# An antibody Fv against ArsD

The target is the bacterial arsenical resistance operon transcriptional repressor ArsD.

Target sequence: MKKLTIYDPAMCCPTGVCGTDVDTKLVQLASFLGALDKSVFEVNRYGLTTEPAQYVSNVQVATMLKSEGVDVLPLVFLNDELLFSKDYPTVPTLSSKLGLASFSLFNK

Starting Fv, numbered sequentially along each chain: VH: EVQLVESGGGLVQPGRSLRLSCTASGFTSSNYYNSWVRQAPGKGLEWVAEIIKNRYSLHTEYAESVKGRFTISRDDSKSIVYLQMNSLRTEDTALYYCTRNAYGFGDDDSGHFYRVEVWGKGTTVTVSS VL: DIQMTQSPSSVSASVGDRVTITCRASQSVSNGLNWYQQKPGKAPKLLIYAANLLQSGVPSRFSGSGSGTDFTLTISSLQPEDFASYFCQQRYDPPRTFGGGTKVEME

Predicted structure:
Amino acid sequence: MKKLTIYDPAMCCPTGVCGTDVDTKLVQLASFLGALDKSVFEVNRYGLTTEPAQYVSNVQVATMLKSEGVDVLPLVFLNDELLFSKDYPTVPTLSSKLGLASFSLFNK
Amino acid sequence: EVQLVESGGGLVQPGRSLRLSCTASGFTSSNYYNSWVRQAPGKGLEWVAEIIKNRYSLHTEYAESVKGRFTISRDDSKSIVYLQMNSLRTEDTALYYCTRNAYGFGDDDSGHFYRVEVWGKGTTVTVSS
Amino acid sequence: DIQMTQSPSSVSASVGDRVTITCRASQSVSNGLNWYQQKPGKAPKLLIYAANLLQSGVPSRFSGSGSGTDFTLTISSLQPEDFASYFCQQRYDPPRTFGGGTKVEME
């Protein structure tokens, strides 16, 4: 079972897909995460507004936030290994890191 | 310490416009968000609008009651948040608070997550014929 | 919009009483729930954020519990300075709706 964990910055909603100024990268990421096979991947996504305790209970996350500030977010982990920081990956990049067959971007 | 001061309130007739300003004093970071909350005389709190600006978000959101009439904006160079209120109605009569929220961890021995929420004292808007 | 139903609308209580205020969301707001205190003529003051985290400088007699749709603010032993109005607010999804408020009054 592969555990994908995302620590989001403070955003207007849990995925950042809200309001009128939605970043297409965040839309594509949310769609990709929702389509992952839940028998293979456990996806945990935390928001700083709603789950701040998760950010302090993970020692690596807390240390990075303390030393680099909240601008280190987002943080993306696979099984406890940090894969990405400071920016969201594109879907192709994340898919490659998860060991999935190459997708072309959906319509990109 | 950050302090917020609202201004621009007053008495206006229905259908007119006002622009509220919320001026922050003290050091501010770019990693925060601002909102407007109003309270009609003798009534509860009503969230009005917010603006979220960080590296990944620039969003404005509005209560349904003000959508299309009110616009929130901010000028980071002046540390001012605005609420442009058009087509004012009597039900917009309220005390208008601005708020600022930030998140962070201390970079000293505190090492704790903290949330800082600051409220101004409000500016009164009265919409009456 | 997520509706926040707060109850009771008022409470008459004495110093030393345990006071419980509830807030129900029309759909899940996870832990995205704040509690505020407001005294007459003053701006609201944040007491609890993320459902159960005590804001710095807030006395430990205040506590929050719940997640999802049902939330509770508890004052374990009411003090004279606790007579005020209390509001919940969800911050999970815009609009960031408030509950209708609860006025805690001296009996």

All structures and binding effects here are computed rather than measured, and may be mistaken.

## Around target K66 and P52

The first mutant carries heavy-chain S57F and D107N. Predicted verdict: a loss. Heavy-chain S57, in CDR-H2, has no lasting target contact, and D107, in CDR-H3, only grazes target K66. The mutant cannot be placed reliably on ArsD, so its contacts are unknown. Added bulk or the loss of a negative charge near lysine could be responsible.

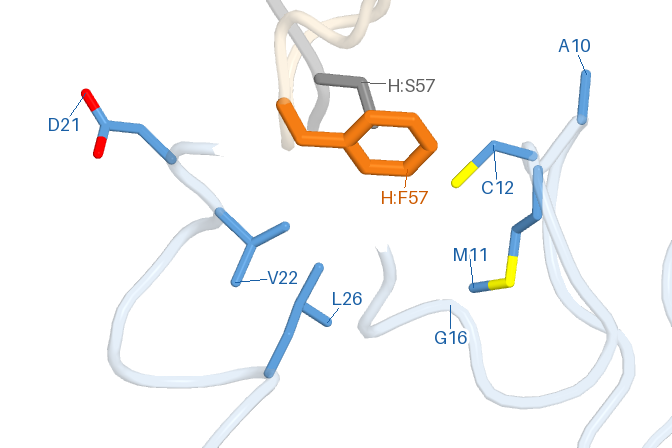
Heavy-chain S57F, with the old side chain in gray, the new one in orange and target residues, including A10, M11, C12 and D21, in blue. Only one of the repeated predictions is pictured each time, with dashes for its possible hydrogen bonds; the discussion ignores those that don't recur across predictions.

Light-chain S30M with A50T: a worse predicted binder. S30, in CDR-L1, hydrogen-bonds to target E51, while A50, in CDR-L2, rests against target P52. No dependable complex emerges, but methionine lacks serine's hydroxyl, and branched threonine may crowd the proline.

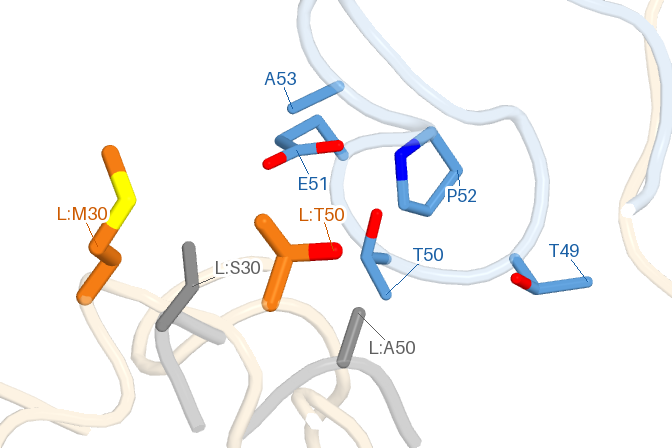
Light-chain A50T and S30M beside target T49 through A53.

Combining heavy-chain Y103L, G106W and F113I is a loss for predicted binding. In CDR-H3, Y103 lies against target A10 and L48 and hydrogen-bonds to target T49, G106 brushes target K66, and F113 covers target L48 and P52. The mutant's position is uncertain. Aliphatic chains may replace the flat rings poorly, or tryptophan may strain a loop shaped by glycine.

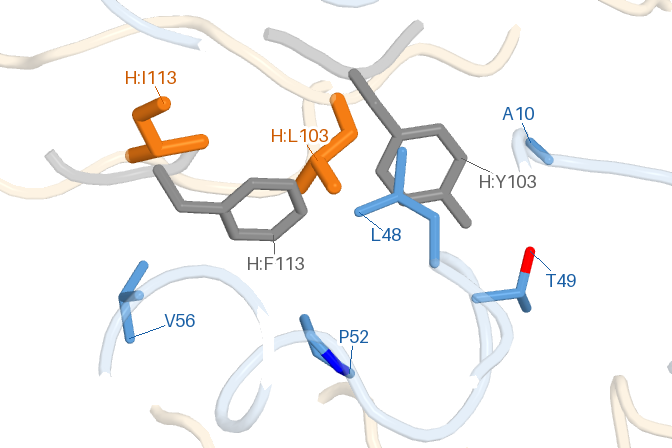
Heavy-chain Y103L and F113I laid onto the earlier design's pose, with target A10, L48, T49, P52 and V56.

The modelled effect of heavy-chain D108W and F113Y, judged against the best design so far, is reduced binding. D108 makes only glancing contact with target K66, and tryptophan trades its charge for bulk. F113Y keeps the ring but adds a hydroxyl that may suit nonpolar target L48 and P52 poorly. Without a trustworthy structure, either could be the cause.

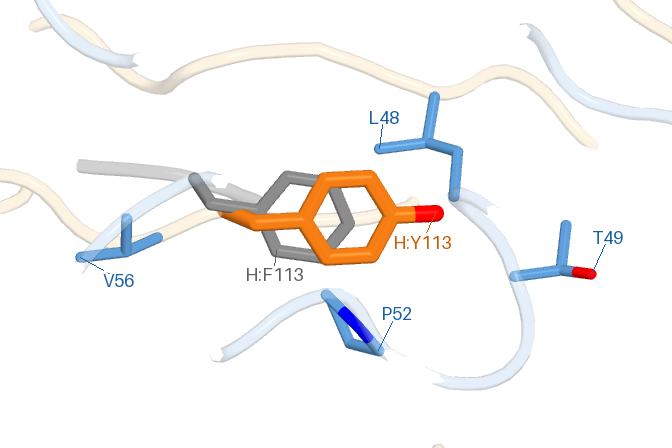
Heavy-chain F113Y with target L48, T49, P52 and V56.

## CDR-H2, CDR-H3 and CDR-L3

The next mutant pairs heavy-chain Y56H with light-chain R96L. Computed verdict: a loss. Heavy-chain Y56 sits against target P9, P74 and Y88 and hydrogen-bonds to the backbone of target K86. Light-chain R96, in CDR-L3, lies along target C12 and bonds to its backbone. The new contacts are unresolved. Leucine's side chain cannot make that bond, a plausible cost, although the two substitutions cannot be separated.

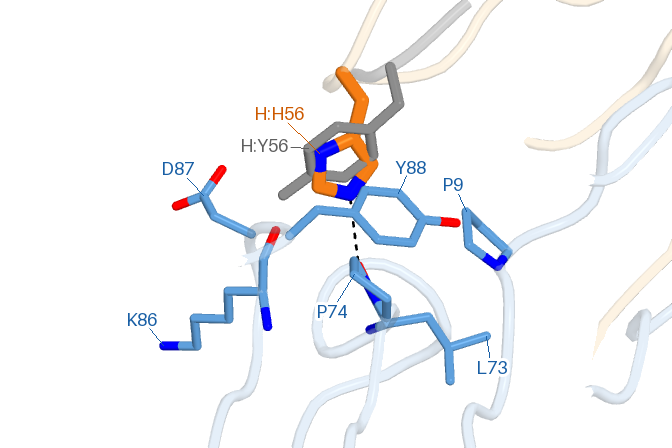
Heavy-chain Y56H among target residues including P9, P74, K86 and Y88.

Heavy-chain Y103I with F105W: a weaker binder in the prediction. Isoleucine removes the ring that meets target A10 and L48, along with its hydroxyl. F105 contacts the helical target residues V56 and L65, where tryptophan may be too large. No convincing arrangement is found to test either idea.

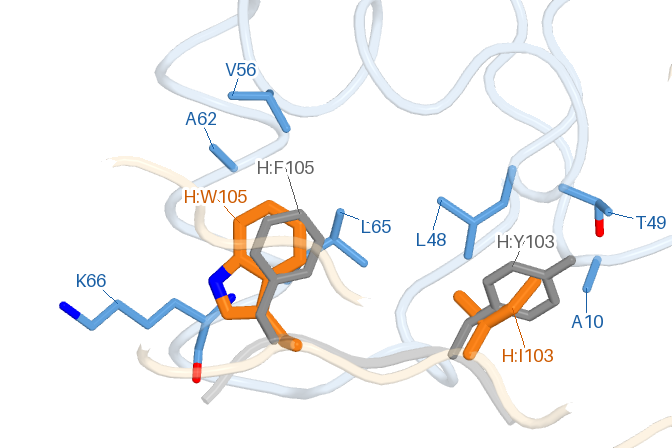
Heavy-chain F105W and Y103I with target residues including A10, L48, T49, V56 and L65.

Heavy-chain N54D with H59L is an expected loss for binding. In CDR-H2, N54 hydrogen-bonds to the backbone of target A10, while H59 touches target C12 and C18 and bonds to the latter's backbone. The mutant has no well-defined placement. Neither new side chain normally donates a hydrogen bond, which may matter beside exposed loop backbone.

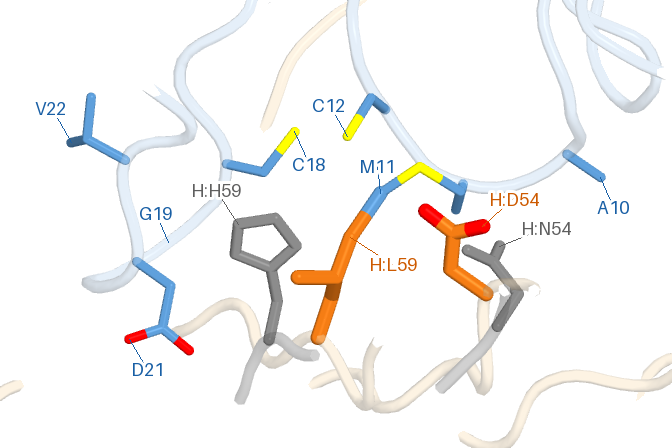
Heavy-chain H59L and N54D with target residues including A10, C12, C18 and G19.

The predicted effect of heavy-chain R55K and light-chain D93E on binding is an improvement. Lysine keeps arginine's hydrogen bonds to the backbone of target D71 and K86 and adds another to that of target L73. Its compact ammonium group may fit these carbonyls better than a broad guanidinium. Light-chain D93 skims target C12, C13 and P14, whereas E93 skims only C12. Elsewhere, heavy-chain Y56 gains a hydrogen bond to target D87, and light-chain S30 loses its bond to target E51. Neither substitution is tested alone, and both are carried forward.

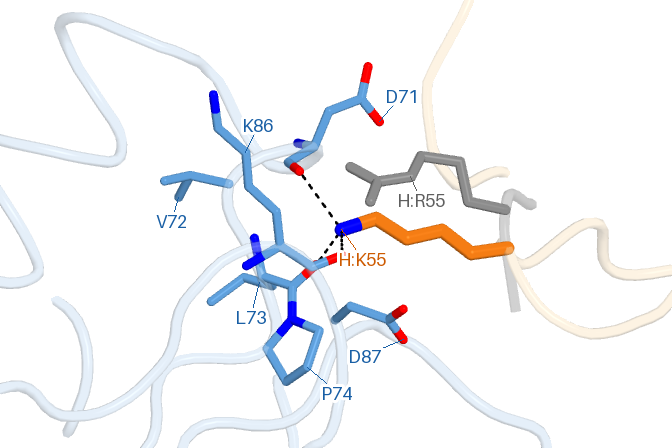
Heavy-chain R55K with target D71 through P74, K86 and D87.

## Along the target's loops

A mutant with light-chain G32H and Y49I follows. Predicted verdict: a large loss. G32 lightly touches target T49 and T50, and the framework residue Y49 leans on target P52. The complex becomes uncertain. Histidine may not fit where glycine sits, and isoleucine gives up the aromatic face that proline often favors.

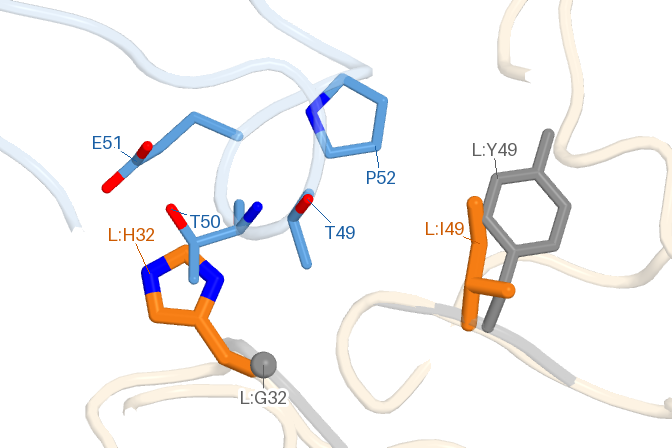
Light-chain G32H and Y49I laid onto the earlier design's pose, with target T49 through P52.

Heavy-chain G111P with light-chain Y92L: a far worse predicted binder. Heavy-chain G111 scarcely reaches target K66, while light-chain Y92 rests on target P14. With no reliable model of the mutant, possible causes are a CDR-H3 backbone constrained by proline and the missing ring against target P14.

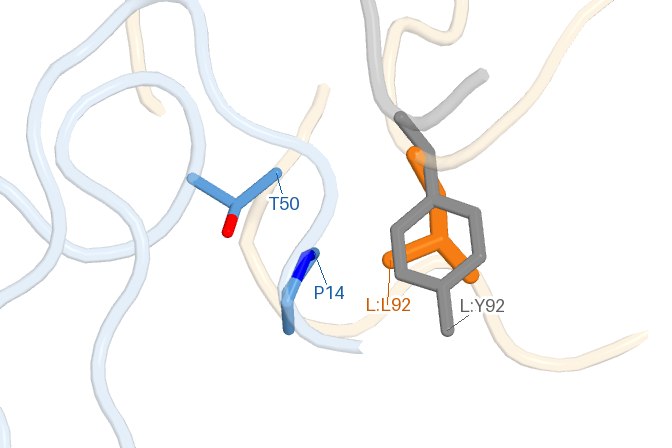
Light-chain Y92L with target P14 and T50.

Heavy-chain S57D with light-chain R96H is a loss for computed binding. Heavy-chain S57 has no steady partner, but light-chain R96 hydrogen-bonds to the backbone of target C12. The new geometry is unsettled. Histidine may be too short to reach that backbone, and aspartate adds a charge with no evident partner.

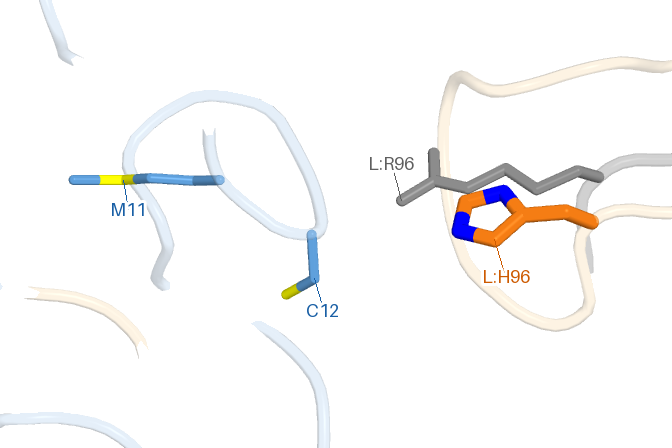
Light-chain R96H with target M11 and C12.

Against the best design so far, the modelled effect of heavy-chain K55P and F113L is a large reduction in binding. Proline cannot donate K55's hydrogen bonds to the backbone of target D71, L73 and K86. Heavy-chain F113 now spans target L48, V56, L65 and V70, a patch that leucine may fill less fully. Both explanations are inferences, since the mutant finds no clear seat.

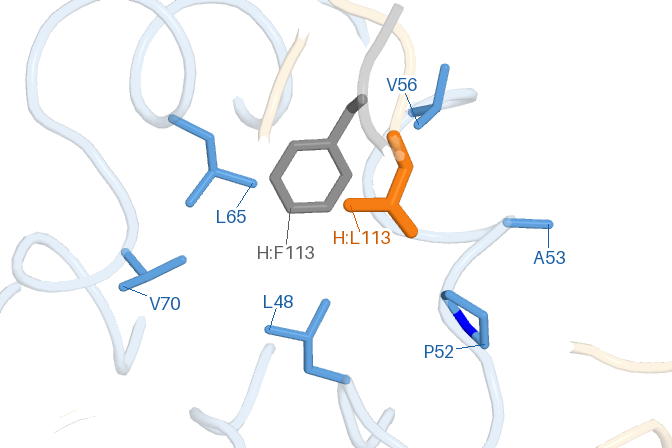
Heavy-chain F113L with target residues including L48, V56, L65 and V70.

## The rim near target V70 and D71

The next mutant combines heavy-chain N31R and N54S with light-chain R96T. Computed verdict: a large loss. Heavy-chain N31, in CDR-H1, contacts target V70, and N54 now only brushes target A10 and M11. The resulting interface cannot be read with confidence. Arginine may crowd target V70, while threonine probably falls short of light-chain R96's bond to the backbone of target C12.

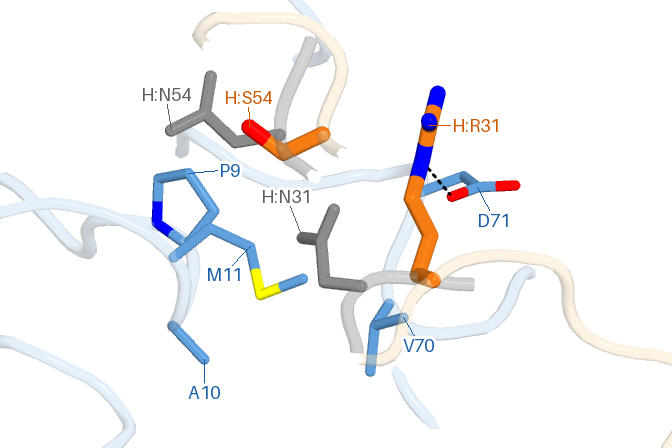
Heavy-chain N31R and N54S with target P9, A10, M11, V70 and D71.

Heavy-chain N31D with Y56K: a poorer binder by prediction. Where N31 rests on target V70, aspartate sits near the like charge of target D71, suggesting repulsion. Y56 hydrogen-bonds to target D87 and lies against target Y88, but lysine holds no steady contact. Heavy-chain E61 gains packing against target C18, while heavy-chain H59 loses its packing against target C12. Either substitution could contribute.

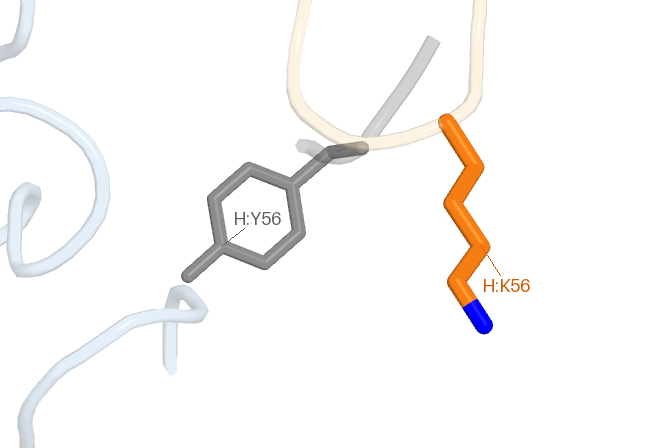
Heavy-chain Y56K, with the old binder laid onto the new pose and no target residue close enough to draw.

Heavy-chain N31I with light-chain G32T and Y92W is a large loss for predicted binding. The original residues meet target V70, the edge of target T49 and T50, and target P14, respectively. No credible placement shows their replacements. Each adds bulk or branching, so crowding is plausible, and keeping a ring at light-chain 92 does not rescue this combination.

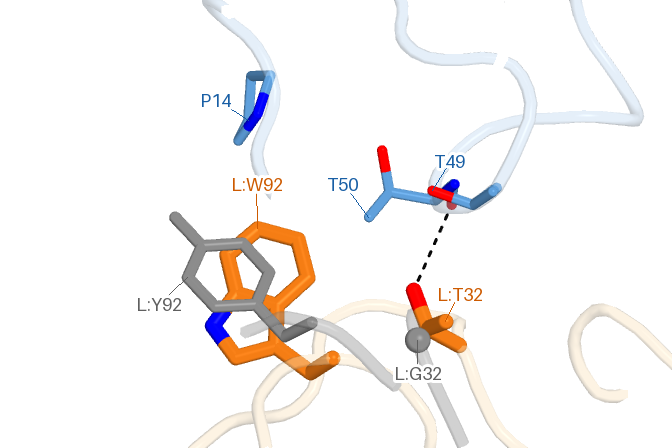
Light-chain Y92W and G32T with target P14, T49 and T50.

## The target's helices and neighboring T50

The computed effect of heavy-chain Y56H and H112F with light-chain L53F is improved binding. Heavy-chain H112, in CDR-H3, has no stable contact, whereas phenylalanine settles against target A62 and K66, plausibly suiting alanine's methyl group and lysine's hydrocarbon stem. Light-chain F53, in CDR-L2, keeps leucine's contact with target P52. Heavy-chain H56 gives up tyrosine's bond to target D87 and packing against target Y88, and only grazes target K86 and D87.

Other heavy-chain contacts shift too. H59 gains a bond to the backbone of target C18, and F105 trades target K66 for L48 and V70. K55 loses its bond to target L73, and F113 leaves target V56. The new nonpolar packing may outweigh these losses, though no substitution earns the credit alone. All three are carried forward.

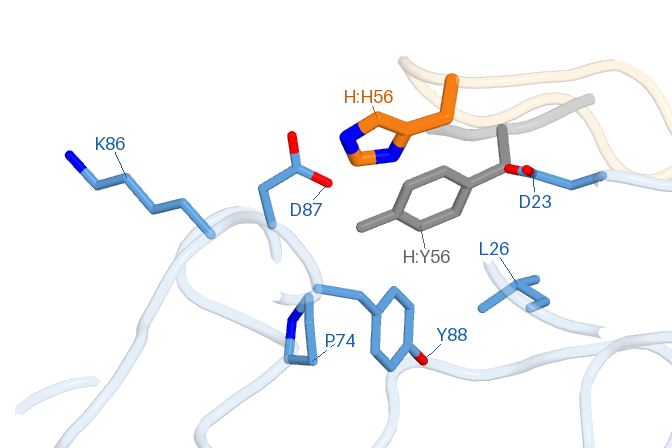
Heavy-chain Y56H with target residues including P74, K86, D87 and Y88.

The next mutant carries light-chain V29I and N31Y. Predicted verdict: a gain. In CDR-L1, position 29 touches target T50 only lightly before and after, and position 31 keeps a backbone-to-backbone hydrogen bond with it. These local contacts do not explain the gain. Across the interface, heavy-chain Y33 acquires hydrogen bonds to the backbone of target M11 and C12, perhaps through a small shift in seating. Both substitutions are kept.

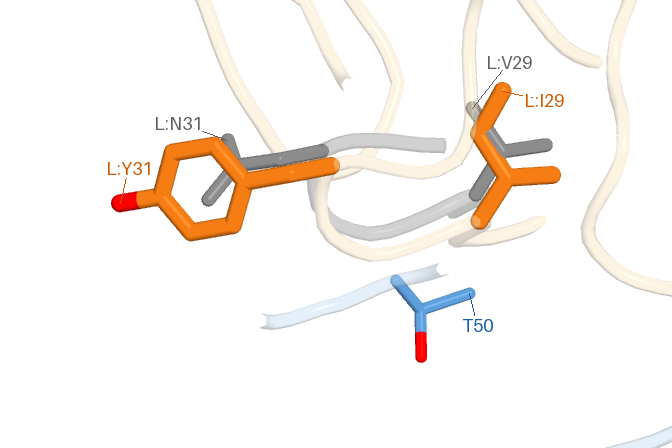
Light-chain N31Y and V29I with target T50.

## The whole interface

The best design overall carries heavy-chain R55K, Y56H and H112F and light-chain V29I, N31Y, L53F and D93E. It is predicted to bind far better than the starting Fv, and its interface is modelled with confidence.

Final Fv: VH: EVQLVESGGGLVQPGRSLRLSCTASGFTSSNYYNSWVRQAPGKGLEWVAEIIKNKHSLHTEYAESVKGRFTISRDDSKSIVYLQMNSLRTEDTALYYCTRNAYGFGDDDSGFFYRVEVWGKGTTVTVSS VL: DIQMTQSPSSVSASVGDRVTITCRASQSISYGLNWYQQKPGKAPKLLIYAANFLQSGVPSRFSGSGSGTDFTLTISSLQPEDFASYFCQQRYEPPRTFGGGTKVEME

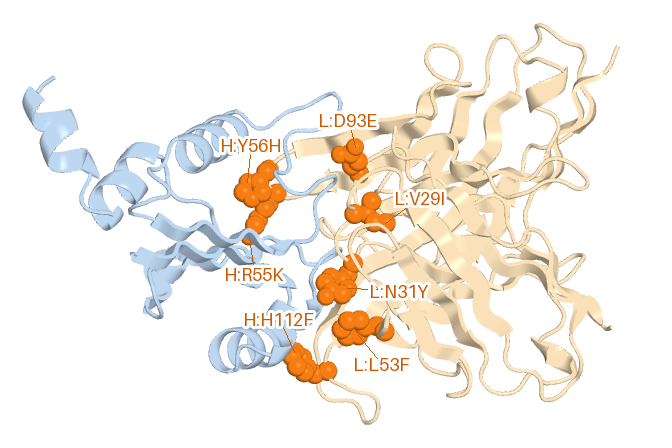
The final complex, with the target in pale blue, the binder in pale orange and side chains that differ from the start as orange spheres.

The predictions favor aromatic side chains over the nonpolar face of ArsD. Heavy-chain Y103, F105, F112 and F113 together cover target L48, P52, V56, A62, L65 and V70. Light-chain F53 and the small A50 meet target P52, and light-chain Y92 meets target P14 and T50.

Around that core, they favor polar groups that reach the target's backbone: heavy-chain K55 at target D71 and K86, heavy-chain Y33 at target M11 and C12, heavy-chain H59 and E61 at target C18 and G19, and light-chain R96 at target C12. Light-chain S30 and the backbone of Y31 hold target T50, with S30 also bonding to target E51 in the final model. Heavy-chain N31 bonds to target D71, and heavy-chain D107 forms a salt bridge with target K66.

The predictions disfavor aliphatic replacements for heavy-chain Y103 and F113, shorter side chains at light-chain 96, added bulk at light-chain 32, proline at heavy-chain 55 or 111, and negative charge beside target D71. Because every mutant combines substitutions, these are trends across designs and do not establish the effect of any single residue.